Antibody edits against a Streptomyces ArsR family regulator

An arginine on a strand of the target, an ArsR family transcriptional regulator from Streptomyces, met both chains of the starting antibody Fv. Around it lay a largely basic site of strands, helices and loops. All structures and changes in binding described here were computed, not measured.

Target sequence: MNREGPVVLVDGEGVPVPEPLGKLIGFARARILILLDTPRSTSDLVALGGQALGSVGNHLKVLRDACLVERQRVGRSVLYRRTDVGEIIVKASER

Starting design: VH: QVQLVESGAEVKKPGSSVKVSCKASGGNFSKYDFSWVRQAPGRGLEWMGRFFPQDDDSNYAQNFPGRVTITADKSTSTVYMELRSLTSDDTAVYYCAREYGIDGLDVWGQGTMVTVSS VL: AIRMTQSPSTLSASVGDRVTITCRASQTVLHDLAWYQQKPGKAPKLLIYDADKLASGVPSRFSGSGSGTEFTLTISSLQPDDFATYYCQQLGEDPPYTFGQGTRLEIK

The two are predicted to dock like this:
């Protein structure tokens, strides 16, 4: 069954973030986790989310240390993606 | 136990080529990337290039323009590095090393001394 | 190419000392930095990856910190086995994945 939660649009980004997720891990970090529904590079995340590269890098480090995100070099790029745990948390927050 | 075993020392003349082998054992060859790193006597470490078994592709440091080629034979879990147009500045120990993702070079070969002299 | 600069180039210290080695990058490498230990005649050994994560089997007296352009390796209480040369390496998106020039840690 779907469970509605509030979605907060962050000014200038256009990426909806579930309010419970944003309250839990911070809205900027939550936006990154949401954008990782598809594997993406740091450059992709900067372009899509509008945060500075250093901020994106710091958020990714936190998410990786928490085992919500992983990364792998694919060809000449480093791509970030959600782990299974990261997927679960996002889906739970979108009820 | 994961091991990288390199081919033996070589003495080469200027203008020739050298090909060093690196045999990986005790692990999943295709899960890791492999780098070649060299060290001239008394000097620091210099990254030369990397092979990506998953993509069957390589990339190289720009200061070896067209001189280095890294290949592999997946059936024998062996990576090769060929350096062409040798000069005395290429005298060094050549290491192969492996990397999971971008977590640093966690297993290293024993090193292959290549001496370039007339 | 990203230039990595270590300081100091040589460091003399005594057993039991706290030692700090610094590595600076010419542009941000985020957290994509590793530290290695090398003893004469031996291949390098990975100590730290991802700027601050301890590699398997490395004693807890080793630690790494930093992000962006400035990173440190700290040995909290120097042991006889720790006299060696130390290198940082950046592992950013684009090659080359350059090393610092090295720091030689000598017994005082």
């Amino acid at each position: 069954m779907n469970r509605e939660g509030p979605v907060v649009l962050v000014d200038g980004e256009g990426v909806p973030v579930p309010e419970p997720l944003g309250k839990l891990i911070g809205f900027a970090r939550a936006r990154i986790l949401i954008l990782l529904d598809t594997p993406r590079s740091t450059s992709d995340l900067v372009a899509l989310g509008g945060q500075a590269l250093g901020s994106v890098g710091n958020h990714l480090k936190v998410l990786r240390d928490a085992c919500l995100v992983e990364r792998q070099r694919v060809g000449r790029s480093v791509l970030y993606r959600r782990t299974d745990v990261g997927e679960i948390i996002v889906k739970a927050s979108e009820r | 136990q994961v091991q990288l075993v390199e081919s033996g020392a070589e003495v080469k003349k200027p203008g020739s080529s050298v090909k060093v082998s690196c045999k990986a054992s005790g692990g999943n060859f295709s899960k890791y990337d492999f780098s070649w790193v060299r060290q001239a006597p008394g000097r620091g470490l210099e990254w030369m290039g990397r092979f990506f078994p998953q993509d069957d592709d390589s990339n190289y440091a720009q200061n070896f323009p067209g001189r280095v080629t890294i290949t592999a034979d997946k059936s024998t879990s062996t990576v090769y590095m060929e350096l062409r147009s040798l000069t005395s500045d290429d005298t060094a120990v050549y290491y192969c090393a492996r990397e999971y993702g971008i977590d640093g070079l966690d297993v290293w070969g024993q090193g292959t001394m290549v001496t370039v002299s007339s | 190419a990203i230039r990595m600069t270590q300081s100091p180039s040589t460091l003399s210290a005594s057993v039991g000392d706290r030692v700090t080695i610094t590595c600076r990058a010419s542009q941000t490498v985020l957290h994509d930095l590793a530290w290695y230990q090398q003893k004469p005649g031996k291949a390098p050994k990975l100590l730290i990856y991802d700027a601050d994560k301890l590699a398997s089997g490395v004693p807890s007296r080793f630690s790494g910190s930093g992000s962006g352009t400035e990173f440190t390796l700290t040995i909290s209480s120097l042991q006889p086995d720790d006299f060696a040369t130390y290198y940082c390496q950046q592992l950013g998106e684009d090659p080359p994945y350059t090393f610092g020039q090295g720091t030689r840690l000598e017994i005082k």

HC and LC mark the antibody's heavy and light chains, each numbered sequentially. Residues without a chain label belong to the target.

The first candidate was LC H31Y+P95L. The CDR-L1 histidine had rested on N58 and K61, while the CDR-L3 proline had no steady contact. The pair was predicted to bind better and became the current lead. The tyrosine added a hydrogen bond to N58, the leucine packed on R73, and HC D103 gained salt bridges to R64 and R71. Either edit could have been responsible.

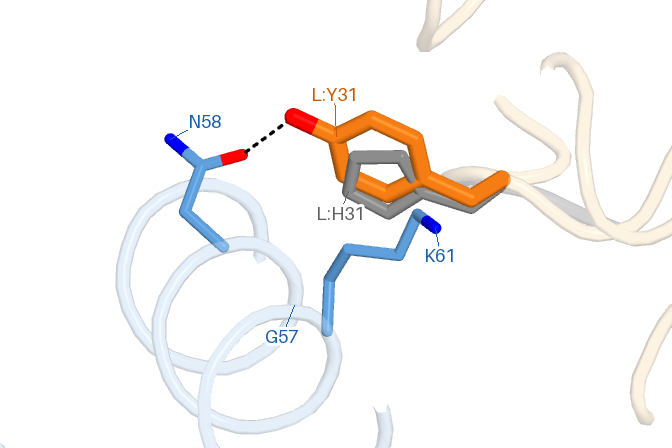
LC H31Y beside G57, N58 and K61, with the old side chain gray, the new one orange and target residues blue. In every panel, a dashed line is a polar contact in that particular model; the text goes by what most predictions agree on, which may be fewer bonds.

In HC R50E + LC E93W, the CDR-H2 arginine had packed on R73 despite their like charges, and the CDR-L3 glutamate had hydrogen-bonded to T42 and touched V78. Binding was predicted to weaken sharply. No reliable placement emerged, so the apparent charge match with R73 could not be judged apart from the bulky tryptophan.

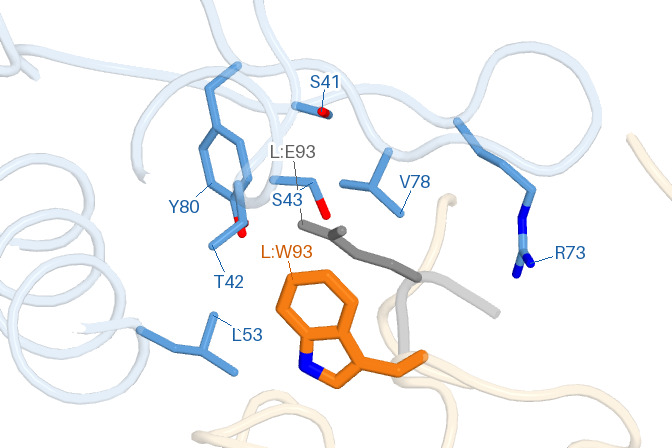
LC E93W near T42, R73 and V78.

LC L30D+Y97W replaced a CDR-L1 leucine lying on L53 and G57, and a CDR-L3 tyrosine that packed and hydrogen-bonded against R73. The candidate was predicted to bind far worse. Its pose was uncertain, though a charge would plausibly suit that nonpolar patch poorly.

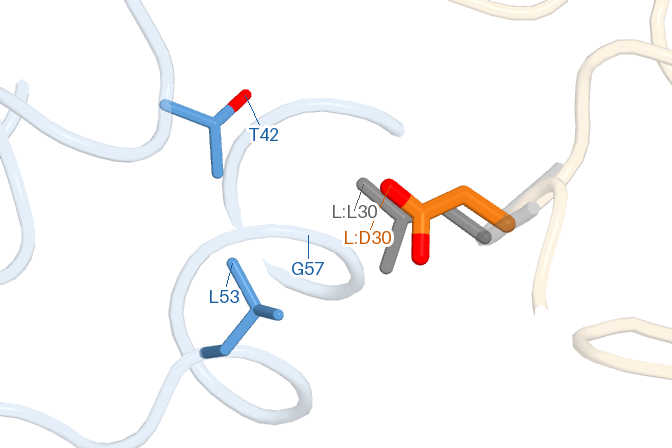
LC L30D near T42, L53 and G57.

HC I102Y + LC L30D paired the same leucine edit with a change to the CDR-H3 isoleucine, which sat against R71, R73 and V78. This was predicted to weaken binding greatly. Again the complex could not be modelled with confidence; the shared aspartate was a suspect, but was never tried alone.

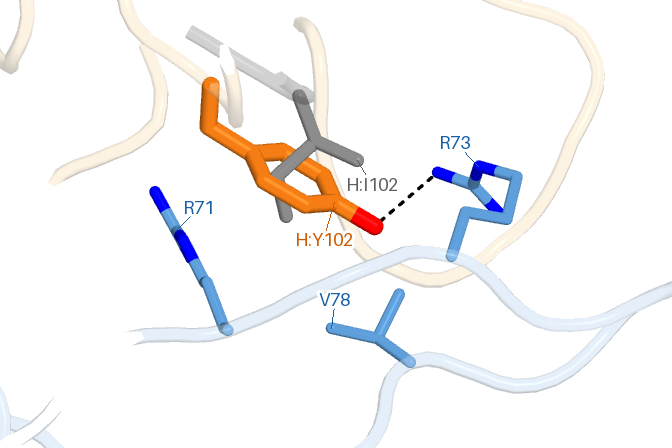
HC I102Y near R71, R73 and V78.

LC E93S shortened the glutamate that bonded to T42 and touched V78. Predicted binding was about unchanged. Serine kept only the V78 contact, suggesting that the T42 hydrogen bonds contributed little.

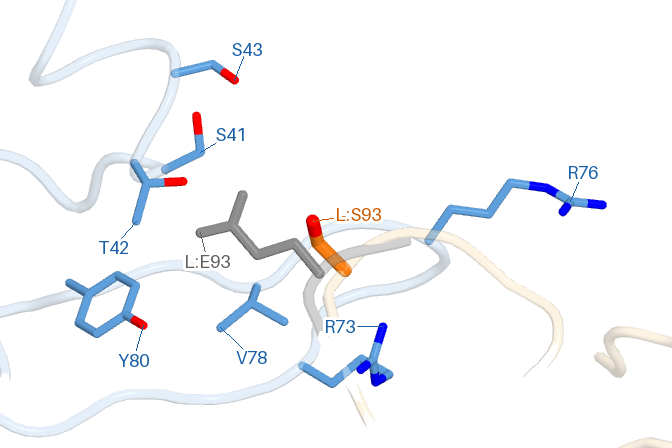
LC E93S near T42, R73 and V78.

Next came HC I102G + LC K53H+A55Q+L95V. The isoleucine and leucine had both packed on R73, the CDR-L2 lysine had paired with D65, and the alanine had no regular partner. The set was predicted to bind worse. Lost nonpolar bulk around R73 may have mattered, but there was no dependable structure to show it.

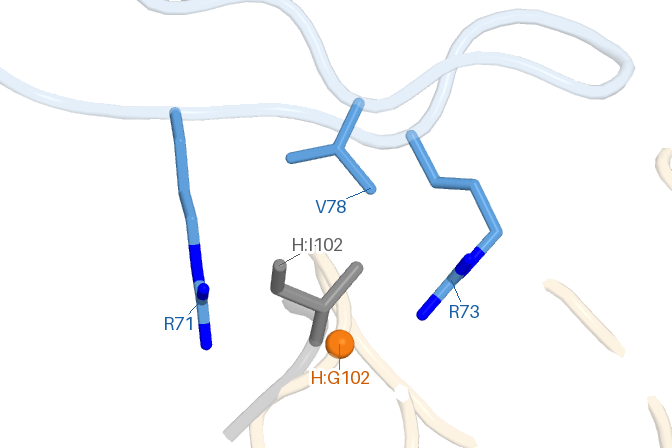
HC I102G near R71, R73 and V78.

HC R50N+F52W+N59R + LC L30M altered three CDR-H2 residues, which had respectively touched R73, packed on G75 and grazed G75 and R76, along with the leucine on L53 and G57. Together they were predicted to weaken binding. Tryptophan and methionine each reached more of the target, but HC N50, HC I102 and LC G92 lost contact with R73, and the new arginine sat against R76. Repulsion and a looser hold on R73 may have outweighed the added packing.

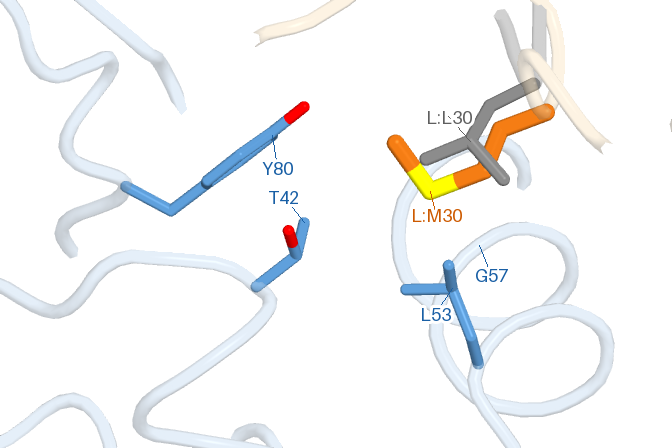
LC L30M near T42, L53 and G57.

HC G101N gave a side chain to a CDR-H3 position with no lasting contact. It was predicted to bind better and became the current lead. The asparagine hydrogen-bonded to the backbone of R71 and packed on Q72. Engaging that strand probably explained the gain, even though HC D103 lost its salt bridge to R71.

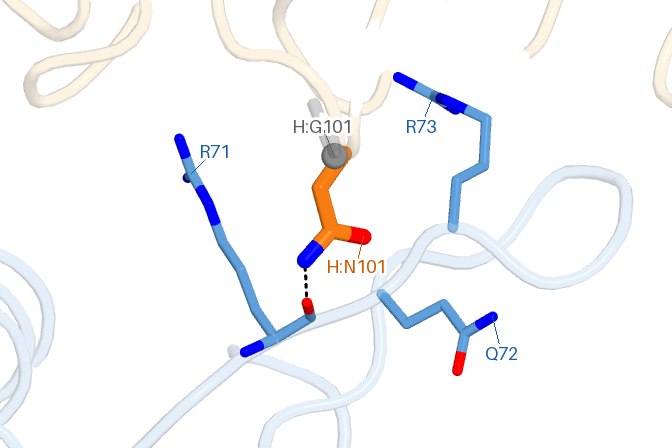
HC G101N near R71, Q72 and R73.

LC Y97D removed the ring and hydroxyl that met R73. Binding was predicted to stay about the same. The aspartate found no steady partner, but HC D33, HC F52 and HC N101 all picked up contacts with R73, perhaps compensating.

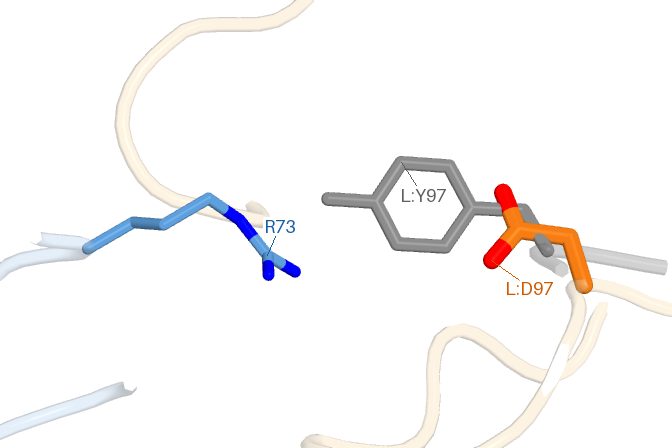
LC Y97D beside R73.

LC K53H, taken alone, replaced the lysine that paired with D65 while lying near the like charges of K61 and R64. The edit was predicted to weaken binding. Histidine hydrogen-bonded to K61 and D65, but the salt bridge went, as did contacts from LC Y31 to G57 and LC D50 to K61. Those neighboring losses may have contributed.

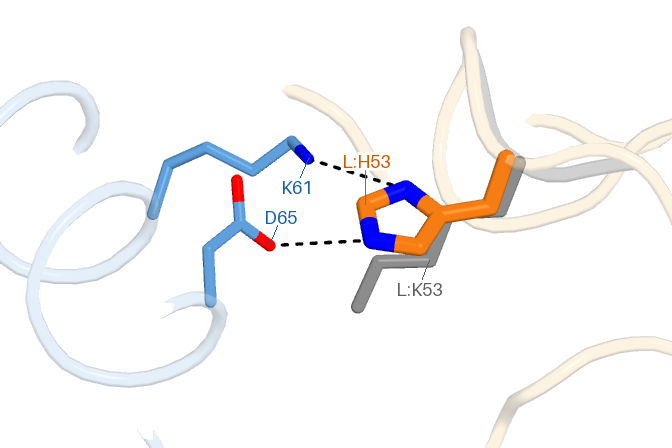
LC K53H beside K61 and D65.

HC N59P + LC L30S changed the asparagine at the edge of G75 and R76 and the leucine on L53 and G57. The candidate was predicted to bind much worse. Proline made no steady contact and serine only brushed G57. Lost nonpolar packing was a likely cost, although proline could also have strained CDR-H2.

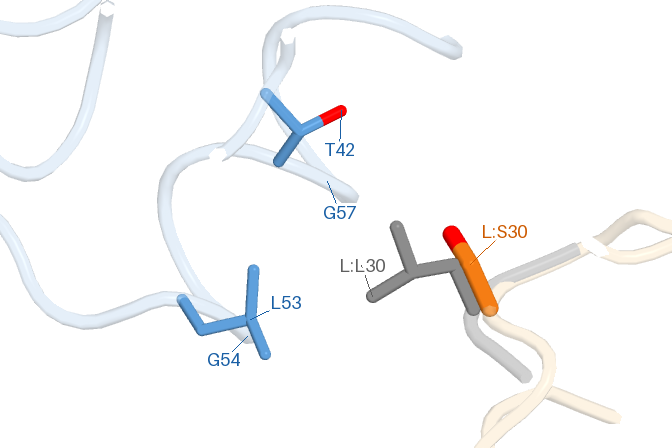
LC L30S near T42, L53 and G57.

HC D55Y + LC K53V exchanged a CDR-H2 aspartate bonded to the G75 backbone and the lysine paired with D65. This was predicted to strengthen binding, and the pair joined the current lead. Neither new side chain made a firm contact. Instead, HC F52 packed on Q72, HC D57 packed on V74, and HC N59 bonded to the G75 backbone. A resettled CDR-H2 or less repulsion near K61 and R64 could have helped; the D65 salt bridge appeared dispensable.

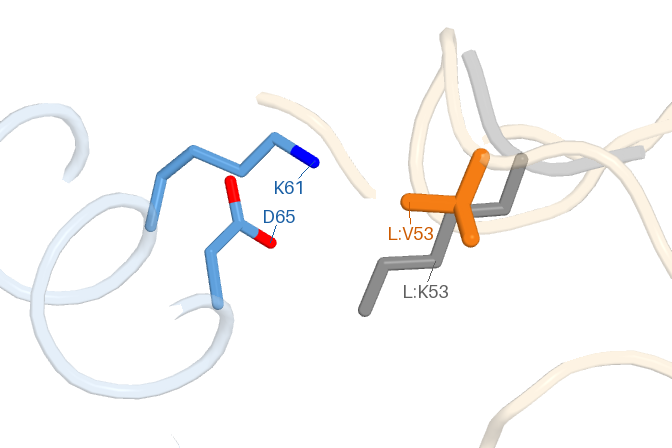
LC K53V beside K61 and D65.

In HC N101D + LC Y31W, the asparagine had contacted E70 and R71, and the tyrosine had lain along G57, N58 and K61. Predicted binding weakened greatly. Aspartate added a salt bridge to R64 and tryptophan kept the N58 hydrogen bond, but packing on G57 and some on R73 disappeared. An acid against E70 or an oversized ring might have disturbed the fit.

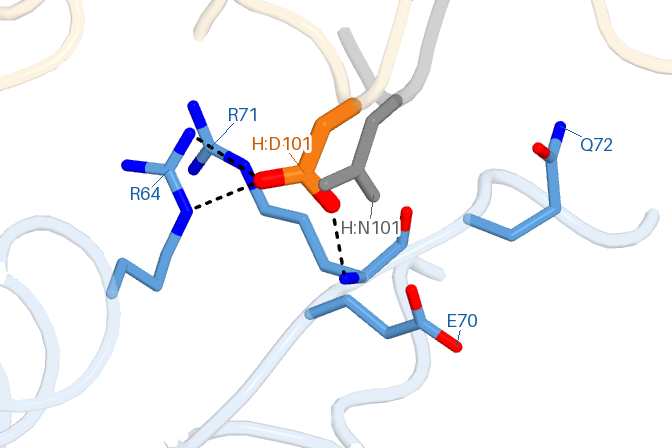
HC N101D near R64, E70 and R71.

HC F52V + LC D50G trimmed the phenylalanine on Q72 and the CDR-L2 aspartate that bridged R64 and R71. The result was predicted to bind far worse. Valine no longer held the target, and glycine kept only a backbone bond to K61. Leaving two arginines without this countercharge was probably costly, though the lost ring may have shared the blame.

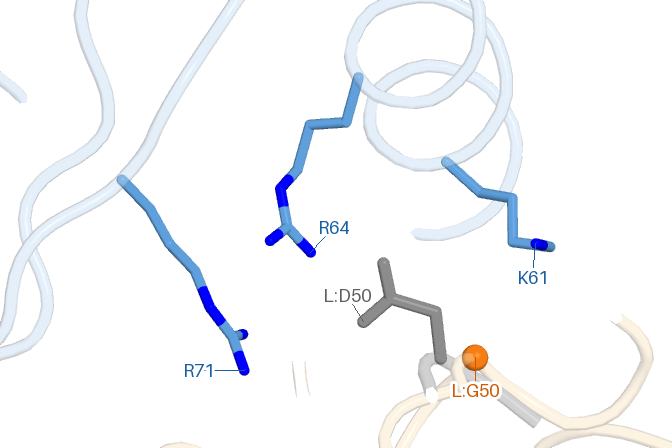
LC D50G near K61, R64 and R71.

HC Y55D+N101G + LC Y31H+L95P restored four starting residues. HC Y55 had lacked a steady contact, while the others had engaged R71, the G57 to K61 stretch and R73, respectively. The reversal was predicted to weaken binding sharply. Aspartate regained its bond to G75, but the other positions gave up hydrogen bonds to R71 and N58 and packing on R73. This supported the four earlier edits as a group.

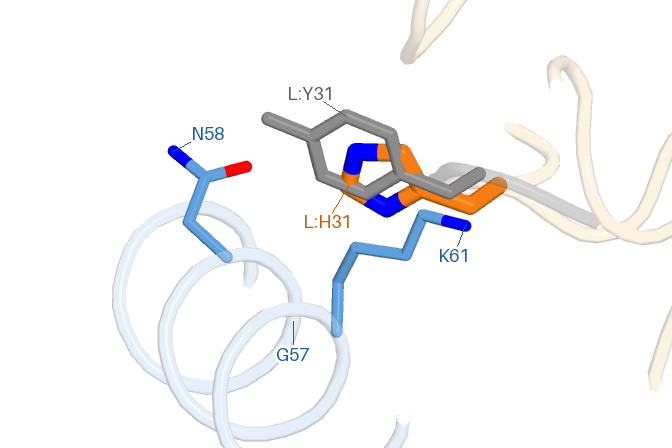
LC Y31H near G57, N58 and K61.

HC N28T+D103E + LC D32L+V53H touched four loops. The CDR-H1 asparagine had no steady contact, HC D103 paired with R64, LC D32 paired with R71, and the valine skimmed K61 and D65. The candidate was predicted to bind better and became the current lead. The longer glutamate both packed on and paired with R64, histidine bonded to D65, leucine only grazed R71, and threonine stayed unengaged. LC Y31 traded its N58 hydrogen bond for bonds to R71 and Y80, perhaps using room left by the aspartate. No single edit could be credited, particularly since histidine at LC 53 had earlier fared worse than lysine.

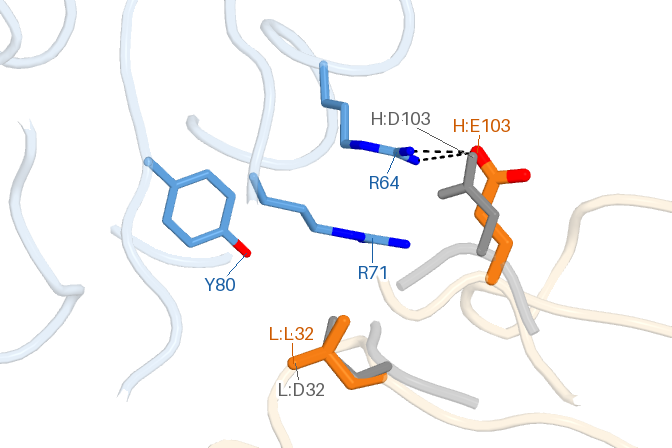
HC D103E and LC D32L near R64, R71 and Y80.

LC Y31D replaced the tyrosine that now packed on G57 and K61 and bonded to R71 and Y80. It was predicted to bind far worse. Aspartate formed salt bridges with K61, R64 and R71, but lost G57 and Y80. Even among so many basic residues, charge apparently could not substitute for the ring and its hydroxyl.

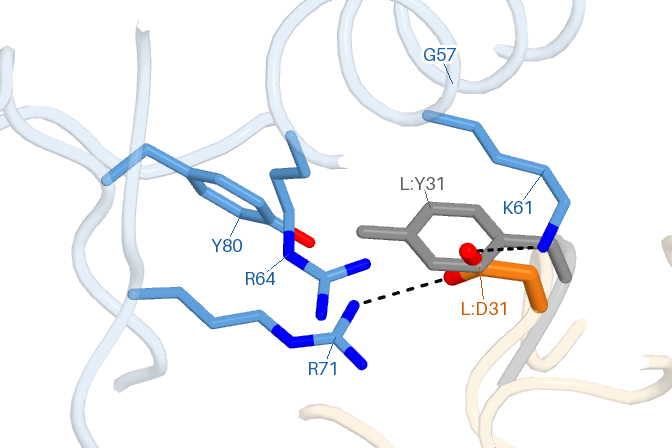
LC Y31D near G57, K61, R64, R71 and Y80.

LC Y31F+D50G removed that tyrosine's hydroxyl together with the carboxylate bridging R64 and R71. Binding was predicted to weaken greatly. Phenylalanine shifted onto L60, K61 and R64, and glycine scarcely reached the target. Although HC E103 gained a salt bridge to R71, it seemingly could not replace the two lost polar groups.

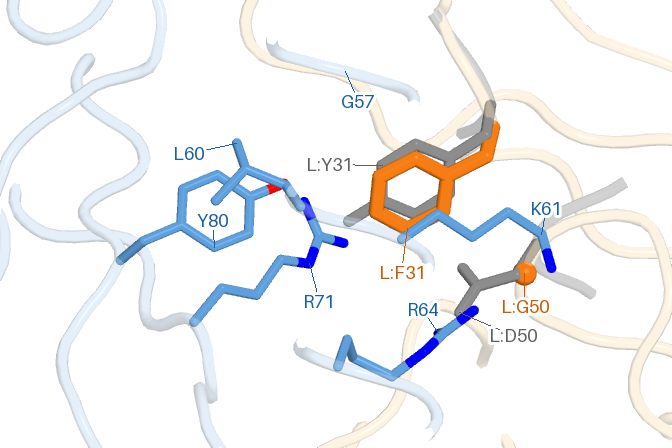
LC Y31F and LC D50G near K61, R64, R71 and Y80.

The best design overall carried HC N28T+D55Y+G101N+D103E + LC H31Y+D32L+K53H+P95L. It was predicted to bind far better than the start, with a confidently modelled interface.

Final design: VH: QVQLVESGAEVKKPGSSVKVSCKASGGTFSKYDFSWVRQAPGRGLEWMGRFFPQYDDSNYAQNFPGRVTITADKSTSTVYMELRSLTSDDTAVYYCAREYNIEGLDVWGQGTMVTVSS VL: AIRMTQSPSTLSASVGDRVTITCRASQTVLYLLAWYQQKPGKAPKLLIYDADHLASGVPSRFSGSGSGTEFTLTISSLQPDDFATYYCQQLGEDLPYTFGQGTRLEIK

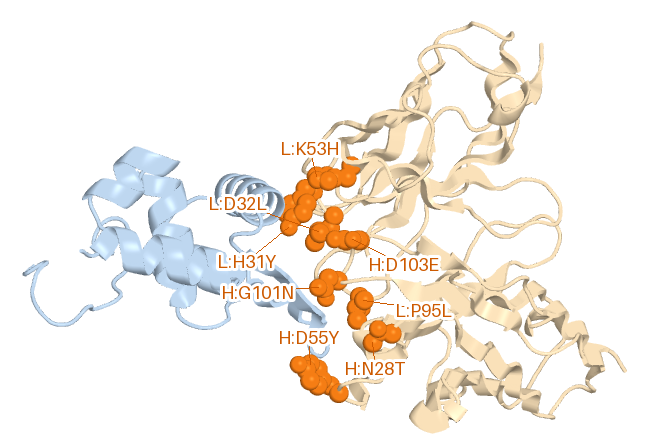
The final complex, with the target pale blue, the binder pale orange and side chains that differ from the start as orange spheres.

The predictions favored tyrosine at LC 31, packing on G57 and K61 while bonding to R71 and Y80, and asparagine at HC 101 against the R71 strand. Single edits supported both choices. Combined edits suggested keeping acids at LC 50 and HC 103 for R64 and R71, leucine at LC 30 over L53 and G57, and aliphatic side chains at HC 102 and LC 95 along R71, R73, R76 and V78. LC 93 and LC 97 each tolerated a smaller residue, while the best choice at LC 53 remained unsettled. The changes to avoid were small polar residues at LC 30, glycine at LC 50, and acids that displace useful packing: on this basic surface, extra salt bridges alone did not ensure stronger predicted binding.